The starting design is an antibody Fv against an archaeal DUF2087 domain-containing protein, and it sits across a helical patch and the acidic loop within it.

Target: MSRLKGLWTILGDIDDPGEREELALVATAIQVHFPDGAVRERSVVEFMAIRFRWPASRTRRRLDALVSLGVLRCTRDLADNWTKVFQVVDRPHVPAAAAVELGA

Starting design: VH: QVQLVQSGAEVKKPGSSVKVSCKASGGTFSSSGFSWVRQAPGQGLEYLGWIDAYRGTAKYNEKFKGRVTITADKSTSTAYMELSSLRSEDTAVYYCARRGGRYGGGGAMAYWGQGTMVTVSS VL: DVVMTQSPLSLPVTLGQPASISCRSSQSLELLGLPPMLYWFQQRPGQSPRRLIYKTSNRASGVPDRFSGSGSGTDFTLKISRVEAEDVGVYYCMQDSFSNRTFGQGTKLEIK

Modelled complex:
Amino acid sequence: MSRLKGLWTILGDIDDPGEREELALVATAIQVHFPDGAVRERSVVEFMAIRFRWPASRTRRRLDALVSLGVLRCTRDLADNWTKVFQVVDRPHVPAAAAVELGA
Amino acid sequence: QVQLVQSGAEVKKPGSSVKVSCKASGGTFSSSGFSWVRQAPGQGLEYLGWIDAYRGTAKYNEKFKGRVTITADKSTSTAYMELSSLRSEDTAVYYCARRGGRYGGGGAMAYWGQGTMVTVSS
Amino acid sequence: DVVMTQSPLSLPVTLGQPASISCRSSQSLELLGLPPMLYWFQQRPGQSPRRLIYKTSNRASGVPDRFSGSGSGTDFTLKISRVEAEDVGVYYCMQDSFSNRTFGQGTKLEIK
């Protein structure tokens, strides 16, 4: 619950309503459908494609944006061919660089 | 403090185009969202579109898509709105508005320009 | 497009008395736990609009605490606890939950 409050505050400051909604959807999907740990990029891409008919490129762009906003943390799994792994940050706040880029 | 200063009033003939400028000064340039809103005499507010001046990405009210072009020059902190194929019903005051910065509460349309009267008459 | 409907359109109020303006949207402004992106603007006679309330209930900088916003779903309210002479003007709600931002038709507040 506290994790979601910080997320909604950060996403609520996104200027573009369409981008705001898409970022919220990806973040919610990760928290609801992959609640206990790190989730692989491929798993998120497949879920969004099946559930919402998103092209993979859109999902990847939104994942990258969520990392830039400090909502997600991204690491790489060397044992799985450097696959990107995403995890929701417990107490997110927007880094200064991302605030300039996103206009917030 | 942020100030938005718009270009001066214009009188235009039907069928022509108008380009209104909106120069931002003061504060930091960390907030880059600019909206354009118009108000016909005695009427309410009508949204025209918006631009992310940092990215250069613009989005428009569908009613005006094809006639409105919104641009920005980051180096001069100036946003522009151009309306083409002018009609008498385009007579209005045109406002620019800039989003709030993170420390100023954020959100849309926190700062407003003084308005630019555009009169379209034959 | 989301249609924003204000009520009343004309609001005569006695100085010092409370005032309340309603704004209703044609569809819910609540998206996935995001705060409703509902705004209130004030336009005094002869002036540019001024932001009063952003994201339903947040007062903009410099706005007196006699102004408050509330609401959820499709129903939103701007309240002025005690109307003062400088509050004369037209009040507009606006939604920013959807790409094509839309304004209400305006409520003219007058001192009777």

Numbering is sequential along each chain, not by an antibody scheme. Light Leu32 and Leu34 rest against the target's helices around Trp8 and Ala24, and light Asp96 pairs with target Arg20. Basic residues from both chains meet the target's Asp13, Asp15, Asp16 and Glu19.

All structures and outcomes here are computed predictions, not measurements. Each round mutates the parent, meaning the best design so far.

## Round 1: light Gly33Arg

Light Gly33, in CDR-L1, only grazes target Trp8. Predicted affinity after Gly33Arg stands below the parent's, so glycine stays. The variant cannot be placed reliably, which leaves no contacts to explain the loss.

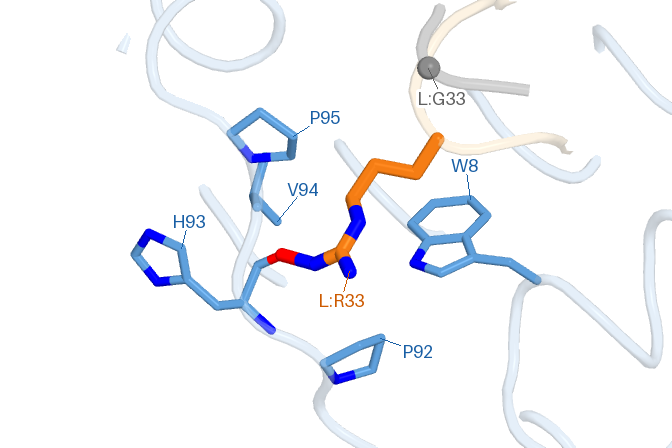
Light Gly33Arg near target Trp8 and Pro95, with the old residue gray, the new one orange and the target's residues blue. These views use one predicted model apiece and draw its polar contacts as dashes; a bond that most other predictions lack is treated as absent in the text.

## Round 2: light Gly33Met

The same glycine beside target Trp8 becomes methionine. Modelled binding under Gly33Met is preserved, and the parent is unchanged. Methionine reaches target Thr28, while light Leu32 loses target Trp8, among other changes, so gains and losses may cancel.

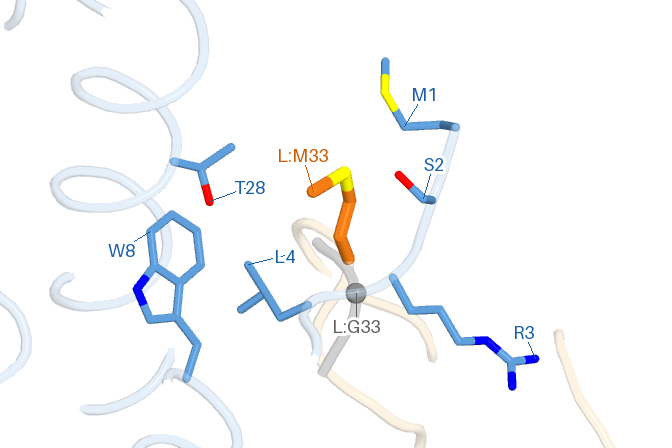
Light Gly33Met with target Leu4, Trp8 and Thr28.

## Round 3: light Leu34Val

Light Leu34, in CDR-L1, nestles among target Trp8, Leu11, Arg20 and Ala24. Per the model, Leu34Val probably impairs recognition, and leucine stays. The variant's pose is uncertain, but the shorter, beta-branched valine may be unable to reach both helices.

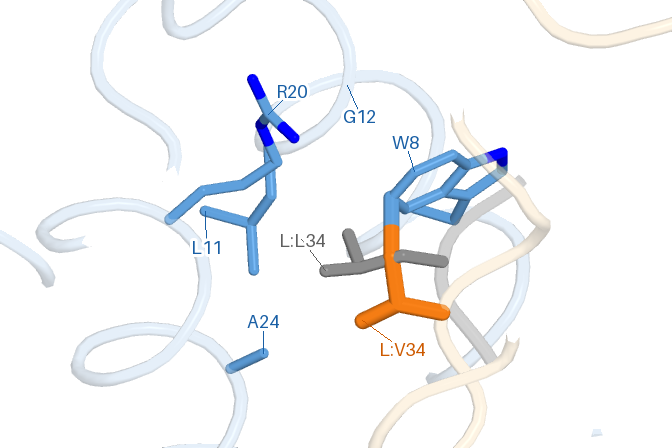
Light Leu34Val with target Trp8, Leu11, Arg20 and Ala24.

## Round 4: heavy Gly33Tyr

Heavy Gly33, in CDR-H1, makes only marginal contact with target Asp15. For predicted binding, Gly33Tyr is beneficial, and this variant becomes the parent.

Tyrosine lies against Asp15 and the pose shifts. Heavy Arg99 gains a salt bridge to that aspartate, although heavy Trp50 loses its hydrogen bond there and heavy Arg55 its bridge to target Glu19. Filling the space beside Asp15 plausibly outweighs those losses.

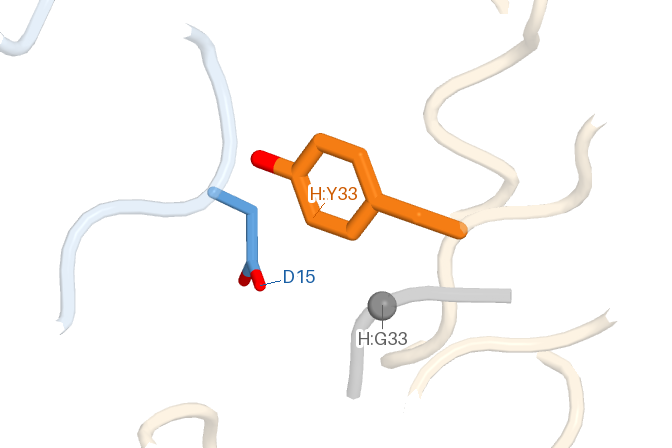
Heavy Gly33Tyr beside target Asp15.

## Round 5: light Asp96Tyr

Light Asp96, in CDR-L3, holds target Arg20 through a salt bridge and a backbone hydrogen bond. The Asp96Tyr variant is predicted to bind far less tightly than the parent and is dropped. No dependable pose emerges, but a bulky neutral ring presumably cannot replace the charge pair.

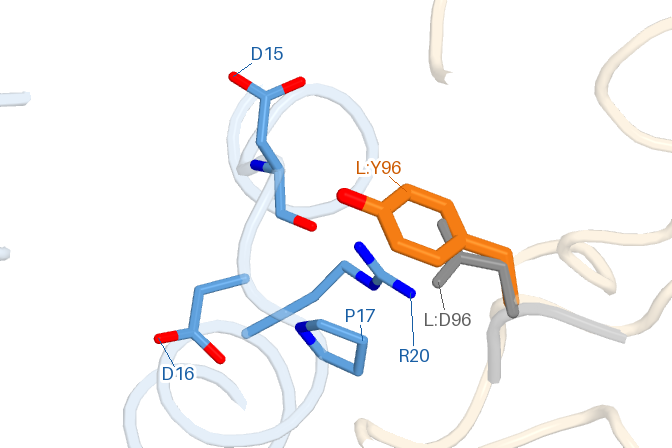
Light Asp96Tyr laid onto the parent's pose, with target Asp15 and Arg20.

## Round 6: light Leu31Asn

Light Leu31, in CDR-L1, leans on target Glu21. From what the model says, Leu31Asn likely diminishes binding, so it is not kept. Asparagine retains that contact and adds a hydrogen bond, while light Leu32 trades target Trp8 for Glu21. The polar bond may not repay the lost hydrophobic packing.

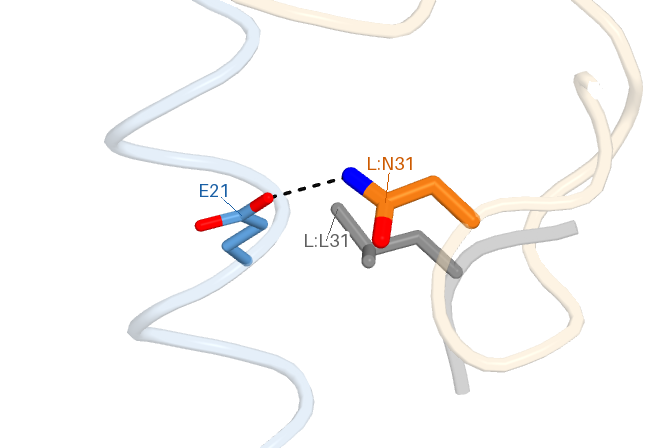
Light Leu31Asn beside target Glu21.

## Round 7: heavy Gly105Tyr

Heavy Gly105, in CDR-H3, just brushes target Asp13. Computed affinity after Gly105Tyr falls far below the parent's, and glycine stays. Without a trustworthy pose the cause is open, though the loop may need glycine's small size or backbone freedom.

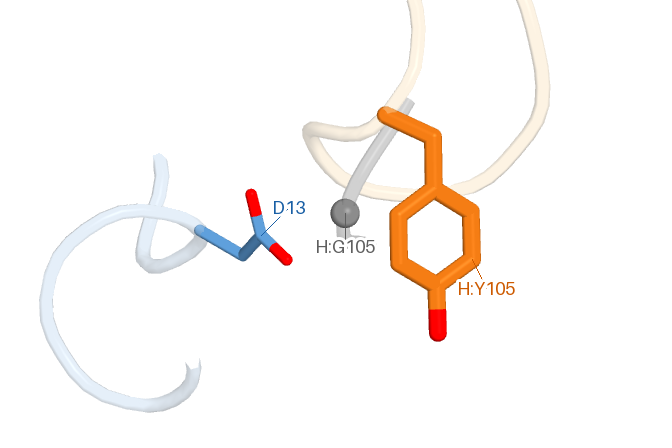
Heavy Gly105Tyr beside target Asp13.

## Round 8: light Gly33Phe

In the current parent, light Gly33 skims target Trp8 and Pro95. Predicted binding under Gly33Phe is severely impaired, and the parent stands.

The ring contacts target Leu4, Leu7, Trp8, Leu11 and Ala24, but the pose moves and light Leu32 and Leu34 both lose Trp8. The new packing seems to come at the expense of a better existing fit.

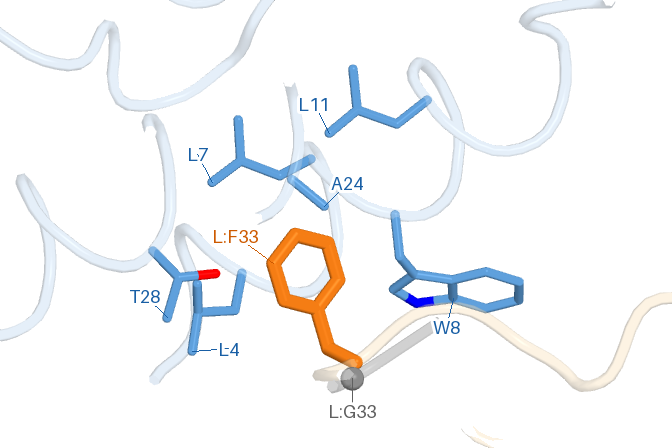
Light Gly33Phe with target Leu4, Trp8, Leu11 and Ala24, the parent laid onto the new pose.

## Round 9: light Asp96Glu

Light Asp96, the partner of target Arg20, is lengthened by one methylene. Per the model, Asp96Glu probably impairs recognition greatly, so aspartate stays. The pose is unresolved. Taken with the tyrosine result, this suggests that the site needs a particular reach as well as a negative charge.

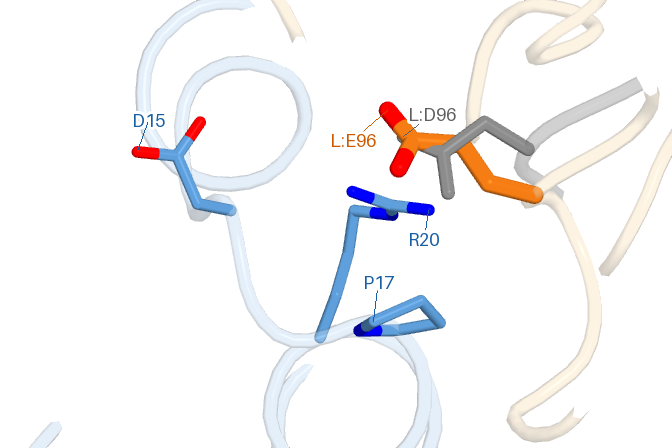
Light Asp96Glu with target Asp15, Pro17 and Arg20.

## Round 10: light Gly33Leu

Leucine replaces light Gly33, at the fringe of target Trp8 and Pro95. For modelled binding, Gly33Leu is strongly detrimental, and it is discarded.

Leucine meets target Leu4 and Thr28 and makes a backbone hydrogen bond to Trp8, but the pose shifts and light Leu32 loses Trp8. Methionine lost that contact without penalty on the earlier parent, so the likelier problem is that branched or ring-shaped bulk displaces the binder.

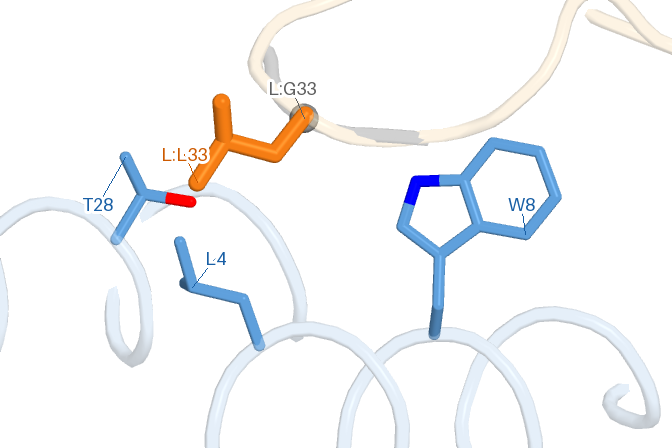
Light Gly33Leu with target Leu4, Trp8 and Thr28, the parent laid onto the new pose.

## Round 11: light Met37Tyr

Light Met37, in CDR-L1, lies against target Gly12 and Arg20. The Met37Tyr variant is expected to bind much less tightly than the parent, so methionine stays. Its placement is unreliable, but a rigid ring may not fit where a flexible chain does.

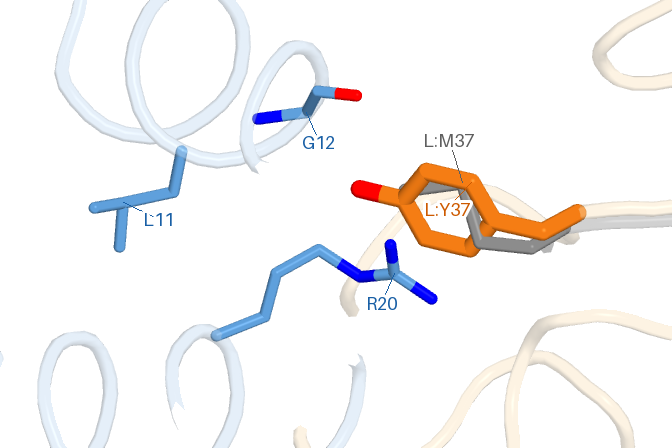
Light Met37Tyr with target Leu11, Gly12 and Arg20.

## Round 12: light Ser99Tyr

Light Ser99, in CDR-L3, lightly touches target Pro17 and Gly18. From what the model says, Ser99Tyr likely diminishes binding sharply, and serine stays. Tyrosine merely grazes Pro17, and the contacts do not explain so large a drop.

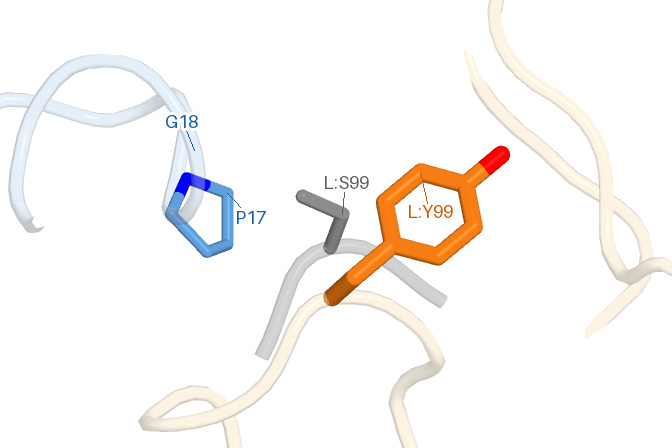
Light Ser99Tyr with target Pro17 and Gly18.

## Round 13: light Ser97Arg

Light Ser97, in CDR-L3, has only glancing contact with target Pro17 and Arg20. Predicted affinity after Ser97Arg stands above the parent's, and the mutation is carried forward.

Arginine forms a salt bridge with target Glu21. As the pose shifts, heavy Arg55 regains target Glu19 and heavy Arg99 bridges to target Asp13, while light Lys55 loses its bridge there. Better charge pairing across this acidic surface is the likely benefit.

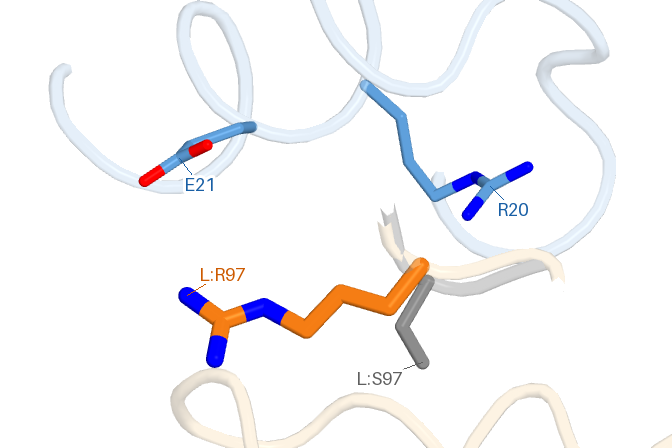
Light Ser97Arg with target Arg20 and Glu21, the parent laid onto the new pose.

## Round 14: light Leu31Tyr

Light Leu31, still resting on target Glu21, becomes tyrosine. Modelled binding under Leu31Tyr is improved, making this the new parent.

The ring covers both Glu21 and target Ala24. In the adjusted pose, light Leu34 recovers Ala24 and light Lys55 its bridge to target Asp13, though heavy Tyr103 loses contacts. A broad ring probably covers this helix better than leucine or asparagine does.

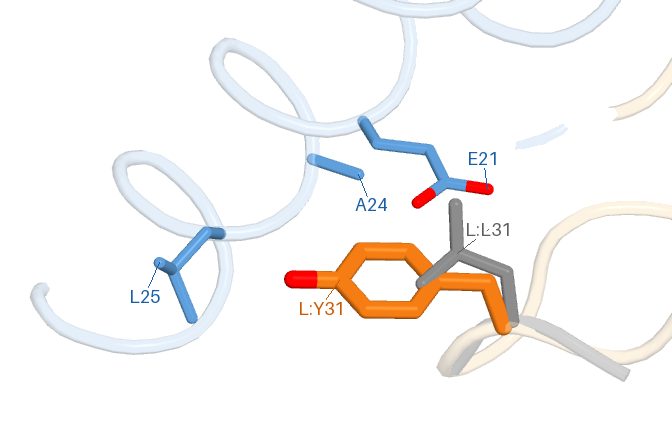
Light Leu31Tyr with target Glu21, Ala24 and Leu25, the parent laid onto the new pose.

## Round 15: light Tyr31Phe

Light Tyr31, over target Glu21 and Ala24, gives up its hydroxyl. Per the model, Tyr31Phe probably leaves recognition intact, and the parent keeps tyrosine. Phenylalanine makes the same contacts, suggesting that the ring does the work.

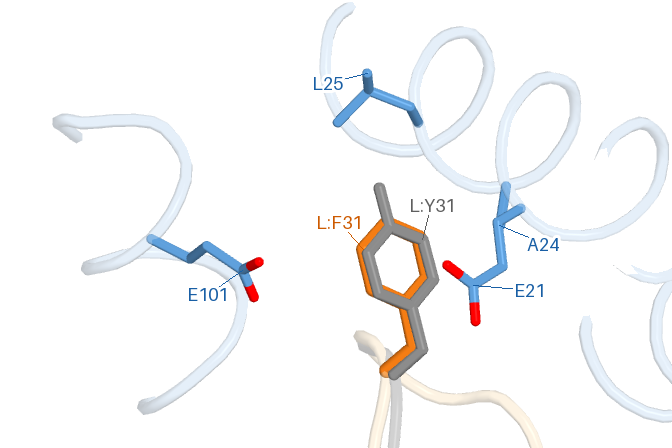
Light Tyr31Phe with target Glu21, Ala24 and Leu25.

## Round 16: light Ser99Asp

Light Ser99 now sits at the edge of target Asp16, Pro17 and Gly18. For predicted binding, Ser99Asp is neutral, and serine stays. Aspartate brings a like charge near Asp16, while heavy Tyr103 gains contact with target Ile10 and Asp13, possibly offsetting the repulsion.

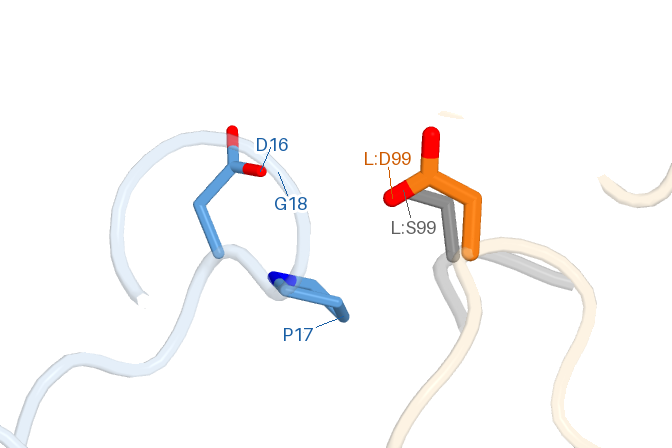
Light Ser99Asp with target Asp16, Pro17 and Gly18.

## Round 17: light Met37Gln

Glutamine replaces light Met37 against target Gly12 and Arg20. The Met37Gln variant is predicted to bind about as tightly as the parent and is not adopted. Glutamine keeps the Arg20 contact and hydrogen-bonds to the Gly12 backbone, so a neutral, flexible chain of similar length appears sufficient.

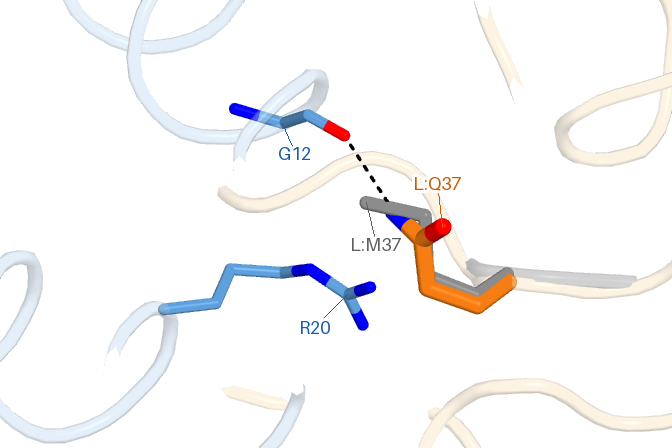
Light Met37Gln with target Gly12 and Arg20, the parent laid onto the new pose.

## Round 18: light Met37Glu

The same methionine, beside target Gly12 and Arg20, becomes glutamate. From what the model says, Met37Glu likely weakens binding greatly, and it is dropped.

There is no reliable pose to inspect. Glutamate resembles glutamine in shape but cannot donate that hydrogen bond, and burying its charge near a backbone carbonyl may cost more than Arg20 can repay.

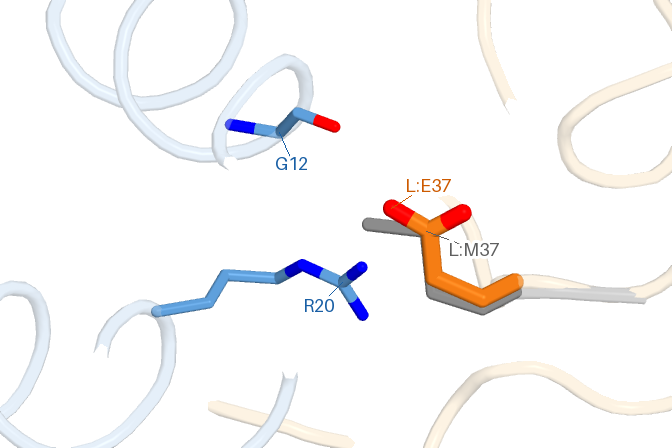
Light Met37Glu laid onto the parent's pose, with target Gly12 and Arg20.

## What this target wants

The best design is the round 14 variant, carrying heavy Gly33Tyr, light Ser97Arg and light Leu31Tyr. Its predicted binding is far better than the starting design's, and its interface is modelled with confidence.

Final design: VH: QVQLVQSGAEVKKPGSSVKVSCKASGGTFSSSYFSWVRQAPGQGLEYLGWIDAYRGTAKYNEKFKGRVTITADKSTSTAYMELSSLRSEDTAVYYCARRGGRYGGGGAMAYWGQGTMVTVSS VL: DVVMTQSPLSLPVTLGQPASISCRSSQSLEYLGLPPMLYWFQQRPGQSPRRLIYKTSNRASGVPDRFSGSGSGTDFTLKISRVEAEDVGVYYCMQDRFSNRTFGQGTKLEIK

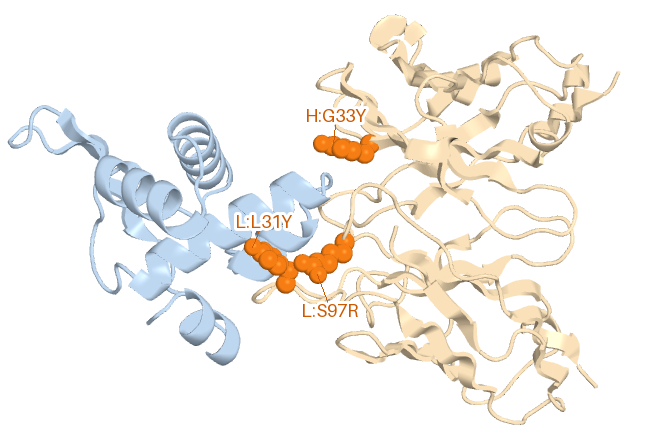
The final complex, with the target pale blue, the binder pale orange and the side chains that differ from the start as orange spheres.

The predictions favor positive charges around the target's acidic stretch. Heavy Arg99, heavy Arg102 and light Lys55 meet Asp13, with Arg99 also reaching Asp15. Heavy Lys59 pairs with Asp16, heavy Arg55 with Glu19, and light Arg97 with Glu21. Target Arg20 calls for the opposite charge, specifically aspartate at light 96.

For packing, they favor tyrosine at heavy 33 against target Asp15, an aromatic ring at light 31 over target Glu21 and Ala24, and leucines at light 32 and 34 around target Trp8. Light 37 suits a flexible, neutral chain such as methionine or glutamine.

They disfavor shortening light Leu34, asparagine at light 31, and tyrosine or glutamate at light 37 or 96. A small residue with little contact does not always mean there is room to fill: heavy 105 and light 99 fare badly as tyrosine, and light 33 is best left as glycine, with methionine the only tolerated replacement among those tried.